The binder covered a largely hydrophobic patch on the bacterial sulfurtransferase subunit TusB, formed mainly by a helix and the strand that follows it near the C-terminus. The structures and binding effects described here were all computed, not measured, and may be mistaken.

Target sequence: MTMANLYLIDRPFADSALGLLKQDGDAEVVLIQDGVYLGNGASLGKAKRVYAVKRDVERRGLGGFVGKSVQLIDYPELVDILFANKVLNFA

Starting nanobody: QVQLVESGGGLVQAGGSLRLSCAASGYTSNFFIVGWFRQAPGKEREGVAAMSDSLGLILYADSVKGRFTISRDKGKNTVYLQMDSLKPEDTATYYCAALASSPGSPQYAQWGQGTQVTVSS

Predicted structure:
Amino acid sequence: MTMANLYLIDRPFADSALGLLKQDGDAEVVLIQDGVYLGNGASLGKAKRVYAVKRDVERRGLGGFVGKSVQLIDYPELVDILFANKVLNFA
Amino acid sequence: QVQLVESGGGLVQAGGSLRLSCAASGYTSNFFIVGWFRQAPGKEREGVAAMSDSLGLILYADSVKGRFTISRDKGKNTVYLQMDSLKPEDTATYYCAALASSPGSPQYAQWGQGTQVTVSS
């Protein structure tokens, strides 16, 4: 069984990632840096799981605007997630 | 794909030092993220240290902060883990692992075969 794709997304390449997400019903997403602005959820389609880096959210004042279903993670959690998954890097 | 080979492990007394090396075969100067992990018998593999130039990131597990230092020599495609003030609790097989910079291509992390570190009291 193939593991789900984990899309690592920052803003400069986000449009490319969003195009592929439309076709990937099992996708998981990690938002970093300016990619956390996508954390209001609407543009991420049917992603099964969405993470955002807590520091990146907090530094941008987005604590109240990130969707309730988005799981905030620290950098150690980011490392664990990246090394346990099949990653598509759009950062 | 990158092939990773660890070296520098061995037997050392508590308080001693070792320097682990991770050589990448194949050409790449662009790891997105690289890290060191360890696994002791009967325990889950745990992250020890990681770095990413792209993210401006250097991380250490709390248990090794101030004692271990991750570094990189891009000229030799080599990643290092300097381990100082070693404790018996640091005994484990140490692995290097990396995600290469490869936008838009699915990939798993590449893992080395591991090098044994044994710290005697």

Numbering runs sequentially along each chain, without an antibody scheme. Residues belong to the binder unless marked as the target's.

At the start, Ile33, Phe37, Ala97, Ala109 and Trp111 surrounded target Phe83, while CDR2 covered target Tyr75, Pro76 and Val79. In CDR3, Gly104 and Gln107 made backbone hydrogen bonds with target Asn89 and Val87.

## Round 1: Tyr108Leu

Tyr108 in CDR3 lay against target Met3, Asn85 and Lys86. The Tyr108Leu binder was predicted to be a stronger hit than the starting design and became the running best. Leucine kept target Met3 and Lys86 but let go of Asn85. A compact aliphatic group may fit better against those flexible side chains.

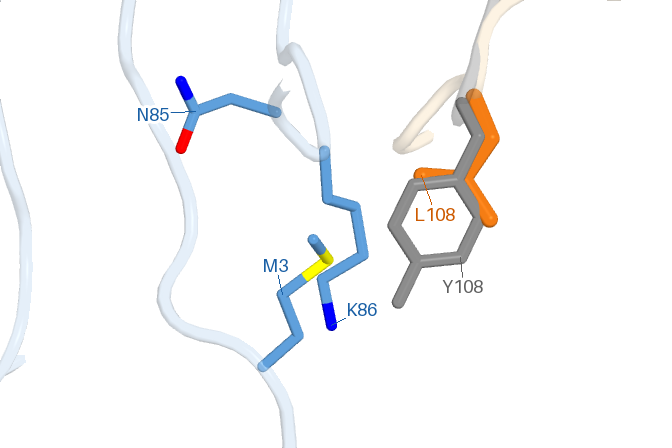
Tyr108Leu beside target Met3, Asn85 and Lys86, with the old side chain gray, the new one orange and target residues blue. Dashes in these pictures mark polar contacts in a single prediction; the discussion ignores those that don't recur across predictions.

## Round 2: Gln107Ile

Gln107 in CDR3 was hydrogen-bonded, backbone to backbone, with target Val87. Gln107Ile was predicted to impair binding severely. Isoleucine retained the bond and added packing on the same valine, so the contacts did not explain the loss.

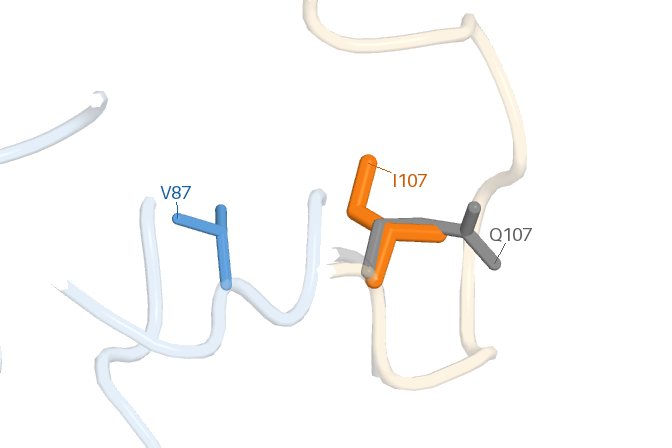
Gln107Ile beside target Val87.

## Round 3: Phe32Leu

Phe32 in CDR1 rested on target Leu8. In terms of predicted binding, Phe32Leu was an improvement and was carried forward. Leucine held target Leu8 and added Asn89. Meanwhile Ile33 gained target Val79 and Leu82, and Leu99 also reached Leu82. Removing the ring probably let both loops settle closer to the helix.

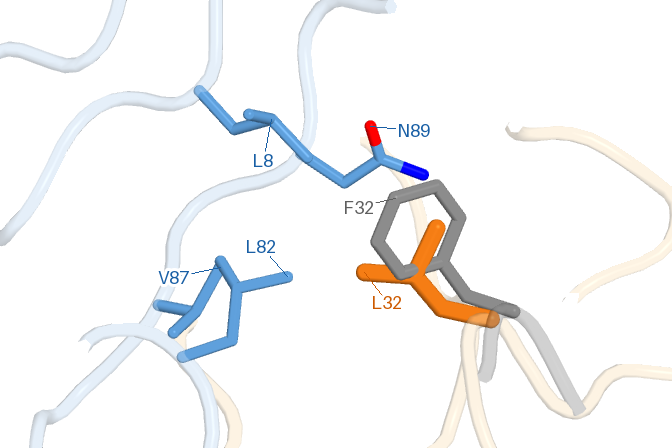
Phe32Leu with target Leu8, Leu82, Val87 and Asn89.

## Round 4: Ile33Leu

Ile33 in CDR1 now contacted target Val79, Leu82 and Phe83. The Ile33Leu form was expected to grip about as tightly as the running best and was not kept. Leucine met the same partners, suggesting that this hydrophobic site accepted either branching pattern.

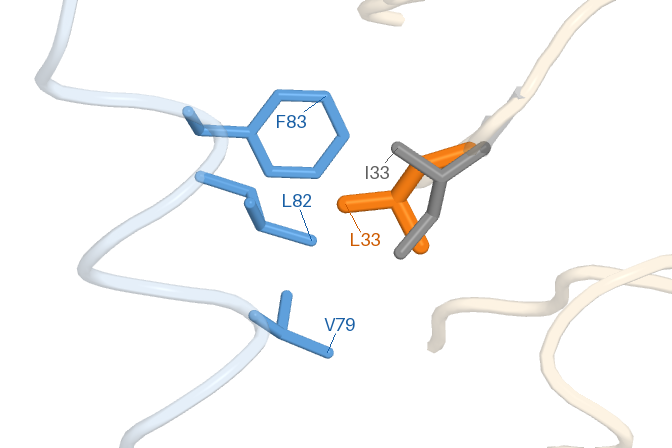
Ile33Leu with target Val79, Leu82 and Phe83.

## Round 5: Ile33Trp

The same isoleucine, on target Val79, Leu82 and Phe83, was changed to tryptophan. This binder was predicted to be a much weaker hit than the running best. The contacts persisted, and Leu55 gained target Ile32, but the indole was probably too bulky to sit comfortably against the helix.

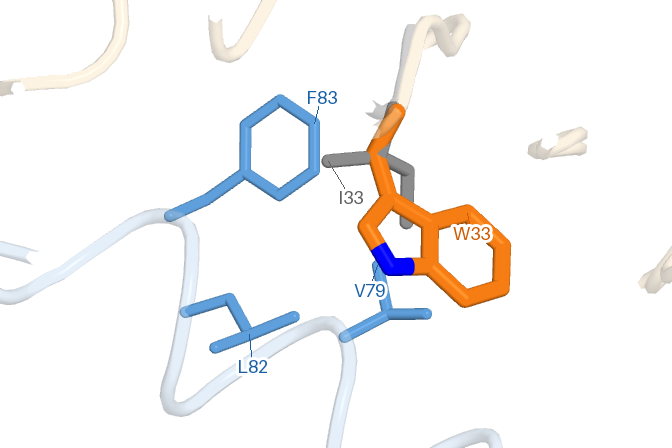
Ile33Trp with target Val79, Leu82 and Phe83.

## Round 6: Leu32Tyr/Val34Ala/Ala109Tyr

Leu32 touched target Leu8 and Asn89, Val34 grazed target Phe83, and Ala109 sat against that ring. Leu32Tyr/Val34Ala/Ala109Tyr was predicted to impair binding heavily. Tyr32 traded target Asn89 for Ala91, while positions 34 and 109 kept their partner. Some new contacts appeared elsewhere, but Leu99, Pro106 and Leu108 lost target Leu82, Lys86 and Met3, respectively. The added rings may have displaced CDR3, though no single mutation could be blamed.

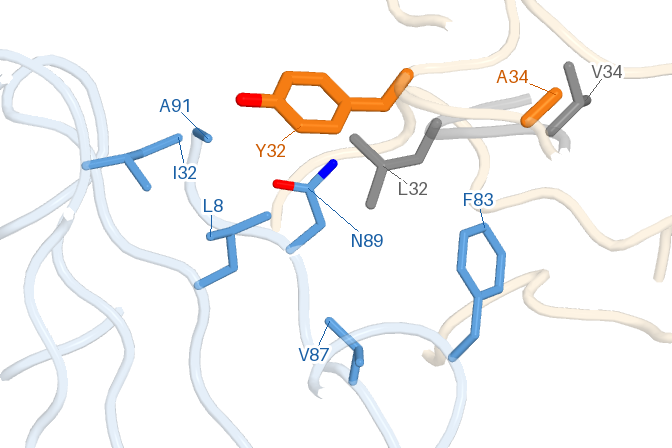
Leu32Tyr and Val34Ala with target Leu8, Ile32, Phe83, Val87, Asn89 and Ala91.

## Round 7: Ser54Thr

Ser54 in CDR2 had no consistent target contact. For predicted binding, Ser54Thr was neither a gain nor a loss, and it was set aside. Threonine only brushed target Gln33 and Ala91, probably too lightly for its extra methyl to matter.

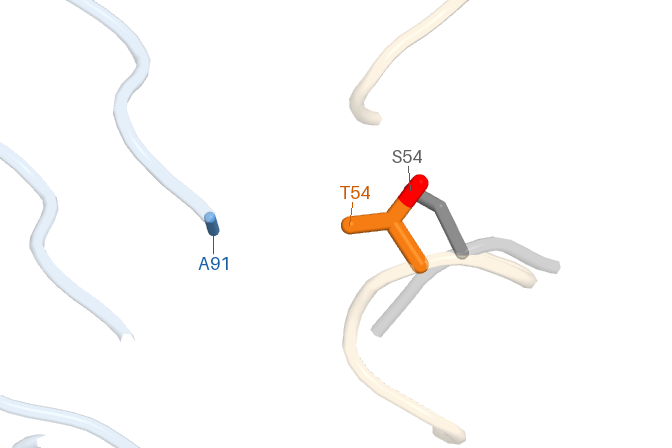
Ser54Thr near target Ala91.

## Round 8: Val34His/Leu55Arg/Ser105Gly

All three original residues made only glancing contact: Val34 with target Phe83, Leu55 with target Leu8, Ile32, Gln33 and Leu82, and Ser105 with target Val87. The Val34His/Leu55Arg/Ser105Gly form was predicted to grip far less tightly. It could not be placed reliably on the target. Charge near a hydrophobic patch, a disturbed core or a looser CDR3 could each have contributed.

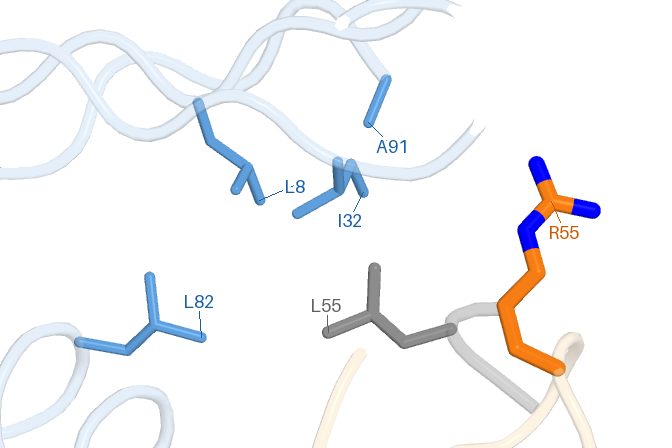
Leu55Arg, with the variant laid onto the earlier design's pose, near target Leu8, Ile32, Leu82 and Ala91.

## Round 9: Ser29Gly

Ser29 in CDR1 made no lasting contact with the target. The Ser29Gly binder was a comparable hit in the prediction, so the running best stood. Glycine also stayed clear of the interface, which likely explained the indifference.

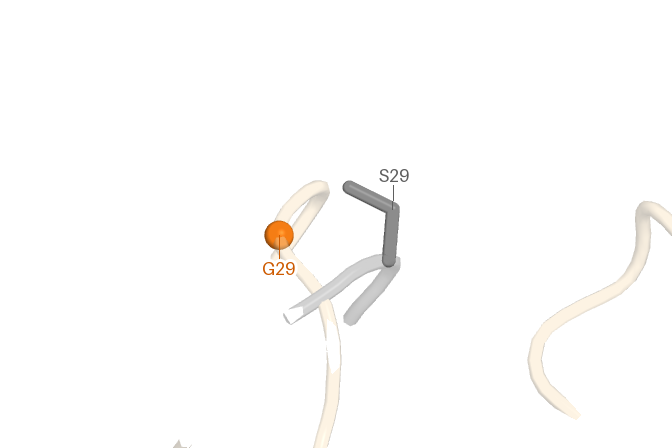
Ser29Gly, with no target residue close enough to draw.

## Round 10: Leu32Trp

Leu32 lay against target Leu8 and Asn89. Leu32Trp was predicted to weaken binding greatly. Tryptophan kept target Leu8 and exchanged Asn89 for Leu82, while Ile33 lost target Val79 and Leu82. As with the original phenylalanine, a ring here seemed to hold its neighbor off the helix.

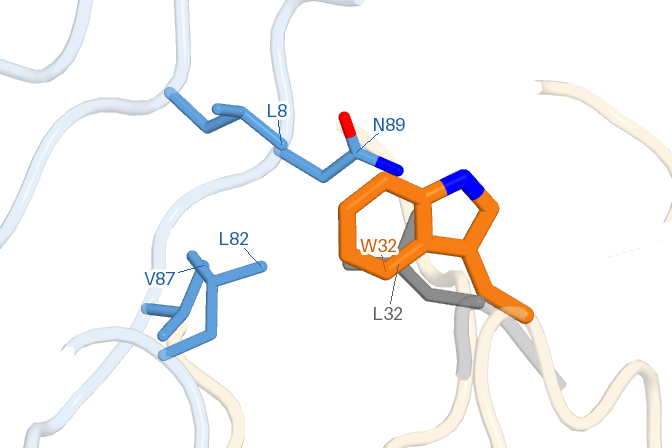
Leu32Trp with target Leu8, Leu82, Val87 and Asn89.

## Round 11: Leu108Pro

Leu108 contacted target Met3 and Lys86. In predicted binding, Leu108Pro was a big step backward from the running best. Proline touched both residues too, so the cause may have been the backbone. Proline lacks an amide hydrogen and restricts geometry, here right beside Gln107's bond to the target strand.

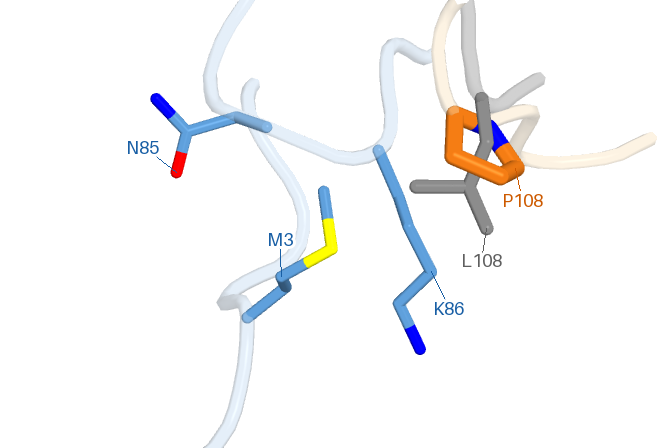
Leu108Pro with target Met3, Asn85 and Lys86.

## Round 12: Pro106Tyr

Pro106 in CDR3 sat on target Lys86 and Leu88. The Pro106Tyr form was expected to grip much less tightly. Tyrosine kept both partners and Pro103 gained target Phe13, but Leu32 lost target Asn89 and Leu108 lost target Met3. Proline had probably helped shape the loop between its backbone hydrogen bonds.

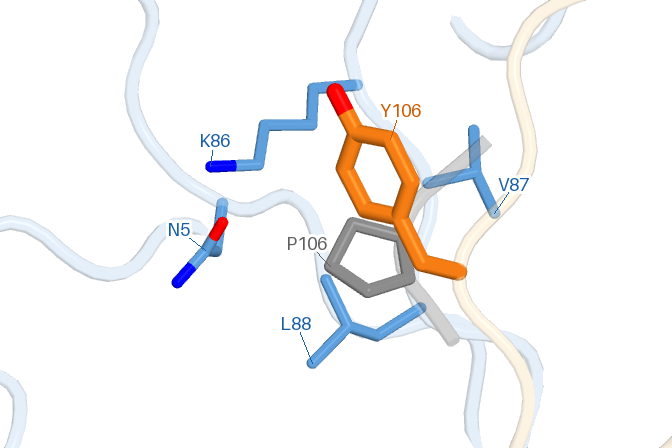
Pro106Tyr with target Asn5, Lys86, Val87 and Leu88.

## Round 13: Leu55Glu

Leu55 in CDR2 skimmed target Leu8, Ile32, Gln33 and Leu82. The Leu55Glu binder was predicted to be a far weaker hit. Glutamate found no stable partner, and Ile33 lost target Val79 and Leu82. Keeping a charge hydrated beside this mostly nonpolar surface may have pushed the loops away.

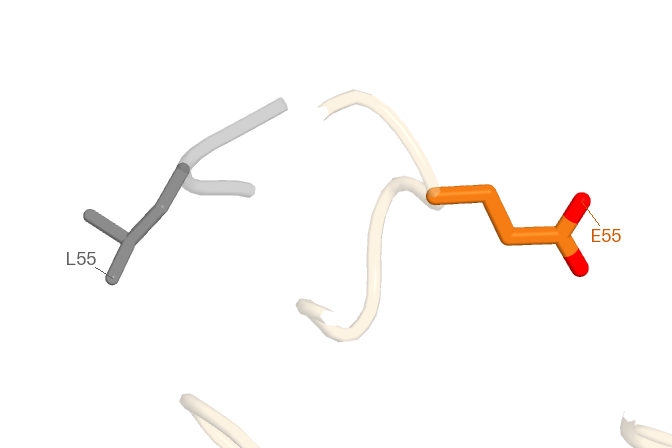
Leu55Glu, with the old binder laid onto the new pose and no target residue close enough to draw.

## Round 14: Leu99Phe

Leu99 in CDR3 bridged target Leu82 and Val87. Leu99Phe was predicted to impair binding sharply. The ring kept target Val87 but met Phe83 in place of Leu82. It was probably too large for the space between helix and strand.

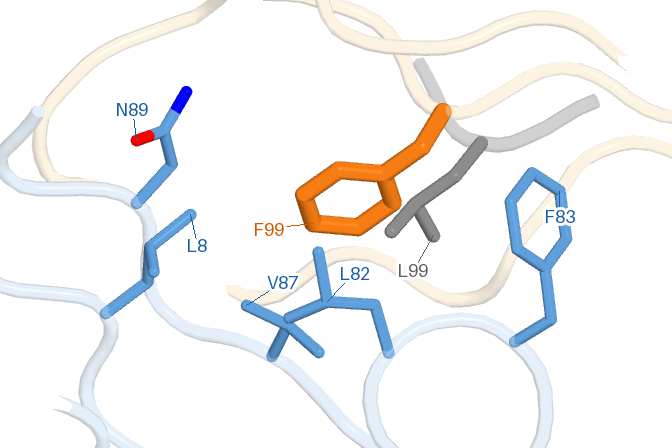
Leu99Phe with target Leu8, Leu82, Phe83, Val87 and Asn89.

## Round 15: Ile33Leu/Ser54Thr/Ser105Leu

Ile33 contacted target Val79, Leu82 and Phe83, Ser54 had no regular partner, and Ser105 grazed target Val87. In predicted binding, Ile33Leu/Ser54Thr/Ser105Leu was an improvement, and all three mutations entered the running best. Leu33 kept the same partners, Thr54 brushed target Gln33, and Leu105 lightly touched target Val87 and Leu88. Leu57 also gained target Val79.

Added nonpolar coverage may have helped. The first two mutations had each been neutral alone, but Ser105Leu was never tested separately, so its effect could not be distinguished from a combined one.

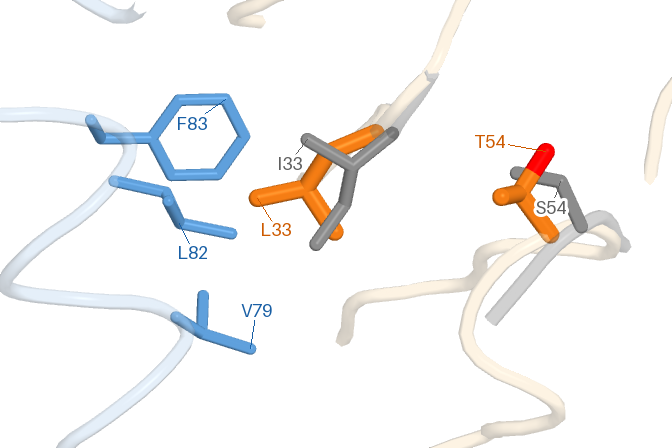
Ile33Leu and Ser54Thr with target Val79, Leu82 and Phe83.

## Round 16: Pro106Trp

Pro106 still rested on target Lys86 and Leu88. The Pro106Trp form was predicted to grip less tightly than the running best. Tryptophan kept those contacts and spread onto target Asn5, Tyr7 and Val87. The wider footprint apparently did not make up for losing proline's rigidity.

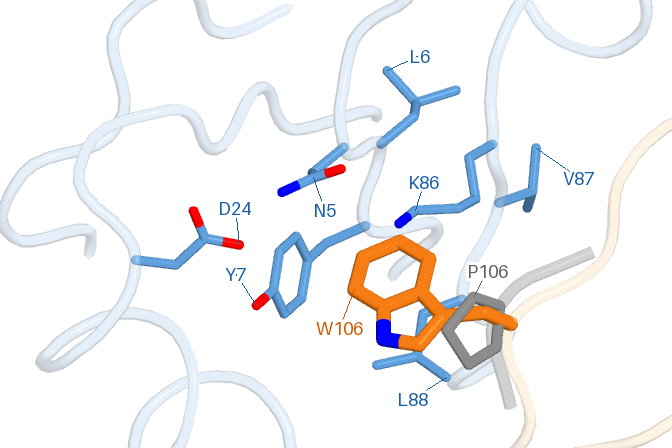
Pro106Trp with target Asn5, Leu6, Tyr7, Asp24, Lys86, Val87 and Leu88.

## Round 17: Ser101Asn

Ser101 in CDR3 just reached target Asn89. The Ser101Asn binder was predicted to be a comparable hit and was not adopted. Asparagine formed a hydrogen bond with that residue, perhaps only replacing equally good bonds to water.

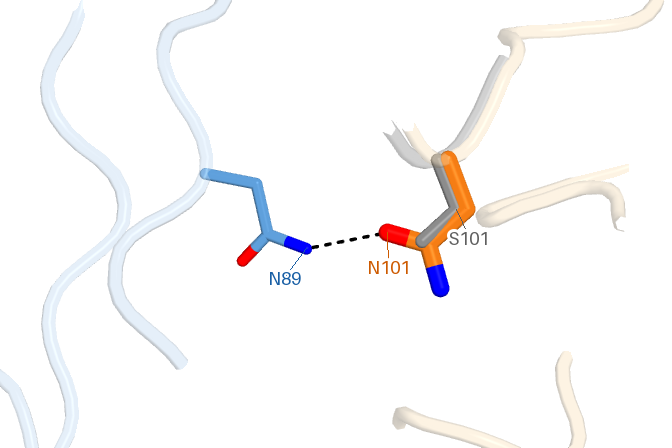
Ser101Asn beside target Asn89.

## Round 18: Leu99Ile

Leu99 lay between target Leu82 and Val87. Leu99Ile made essentially no difference to predicted binding and was not retained. Isoleucine kept target Leu82 and swapped Val87 for Phe83, while Leu55 settled onto target Leu8. An aliphatic side chain of equal size seemed to fit where phenylalanine had not.

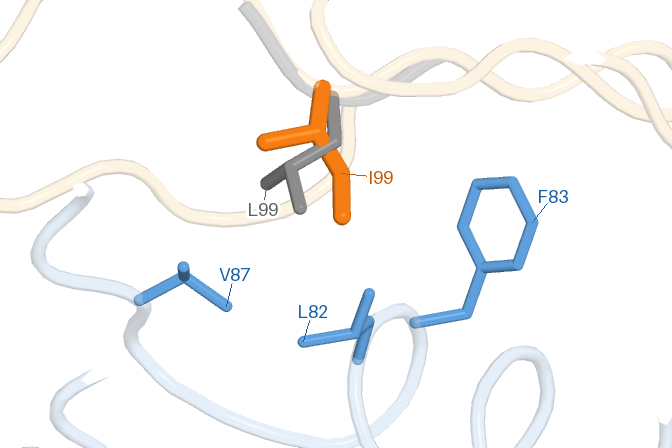
Leu99Ile with target Leu82, Phe83 and Val87.

## Round 19: Ile58Thr

Ile58 in CDR2 had no persistent target contact. In predicted binding, Ile58Thr was neither a gain nor a loss, leaving the running best unchanged. Although Thr54 gained target Ala91, Thr58 itself stayed off the interface, where its polarity probably mattered little.

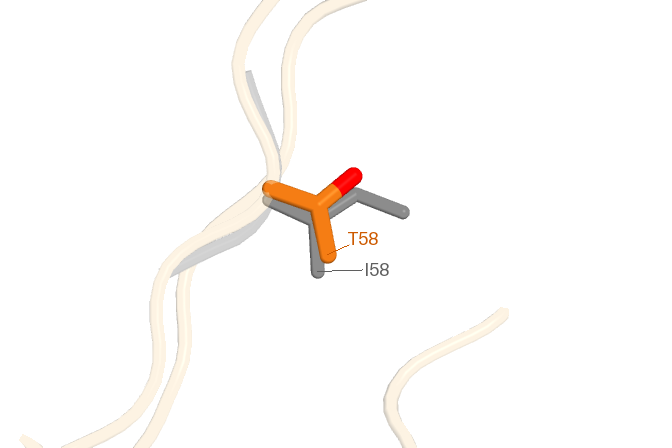
Ile58Thr, with no target residue near enough to draw.

## What the predictions favored

The best design came from round 15 and carried Phe32Leu/Ile33Leu/Ser54Thr/Ser105Leu/Tyr108Leu. It was predicted to bind far better than the starting nanobody, with a confidently modelled interface.

Final sequence: QVQLVESGGGLVQAGGSLRLSCAASGYTSNFLLVGWFRQAPGKEREGVAAMSDTLGLILYADSVKGRFTISRDKGKNTVYLQMDSLKPEDTATYYCAALASSPGLPQLAQWGQGTQVTVSS

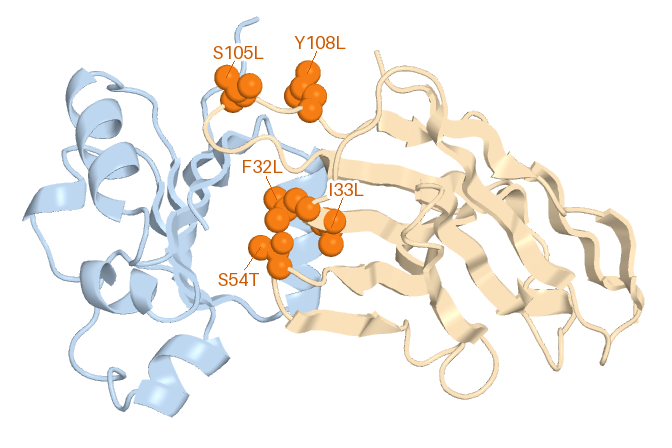
The final complex, with the target pale blue, the binder pale orange and side chains that differ from the start as orange spheres.

The predictions favored medium-sized aliphatic side chains on this target: leucine at 32 against target Leu8, and leucine or isoleucine at 33 and 99 around target Leu82 and Phe83. Phe37, Ala97 and Ala109 completed the enclosure of target Phe83, and Ala50, Leu57 and Leu59 covered the start of the helix, though none of these was varied alone.

Along the target strand, the favored CDR3 kept the backbone bonds from Gly104 and Gln107, with proline at 106 and leucine at 108. Positions 29, 54, 58 and 101 tolerated the modest changes tried.

The models argued against aromatic rings at 32, 33, 99 and 106, glutamate at 55, isoleucine at 107 and proline at 108. They favored a close fit and a preserved loop shape over extra contacts alone.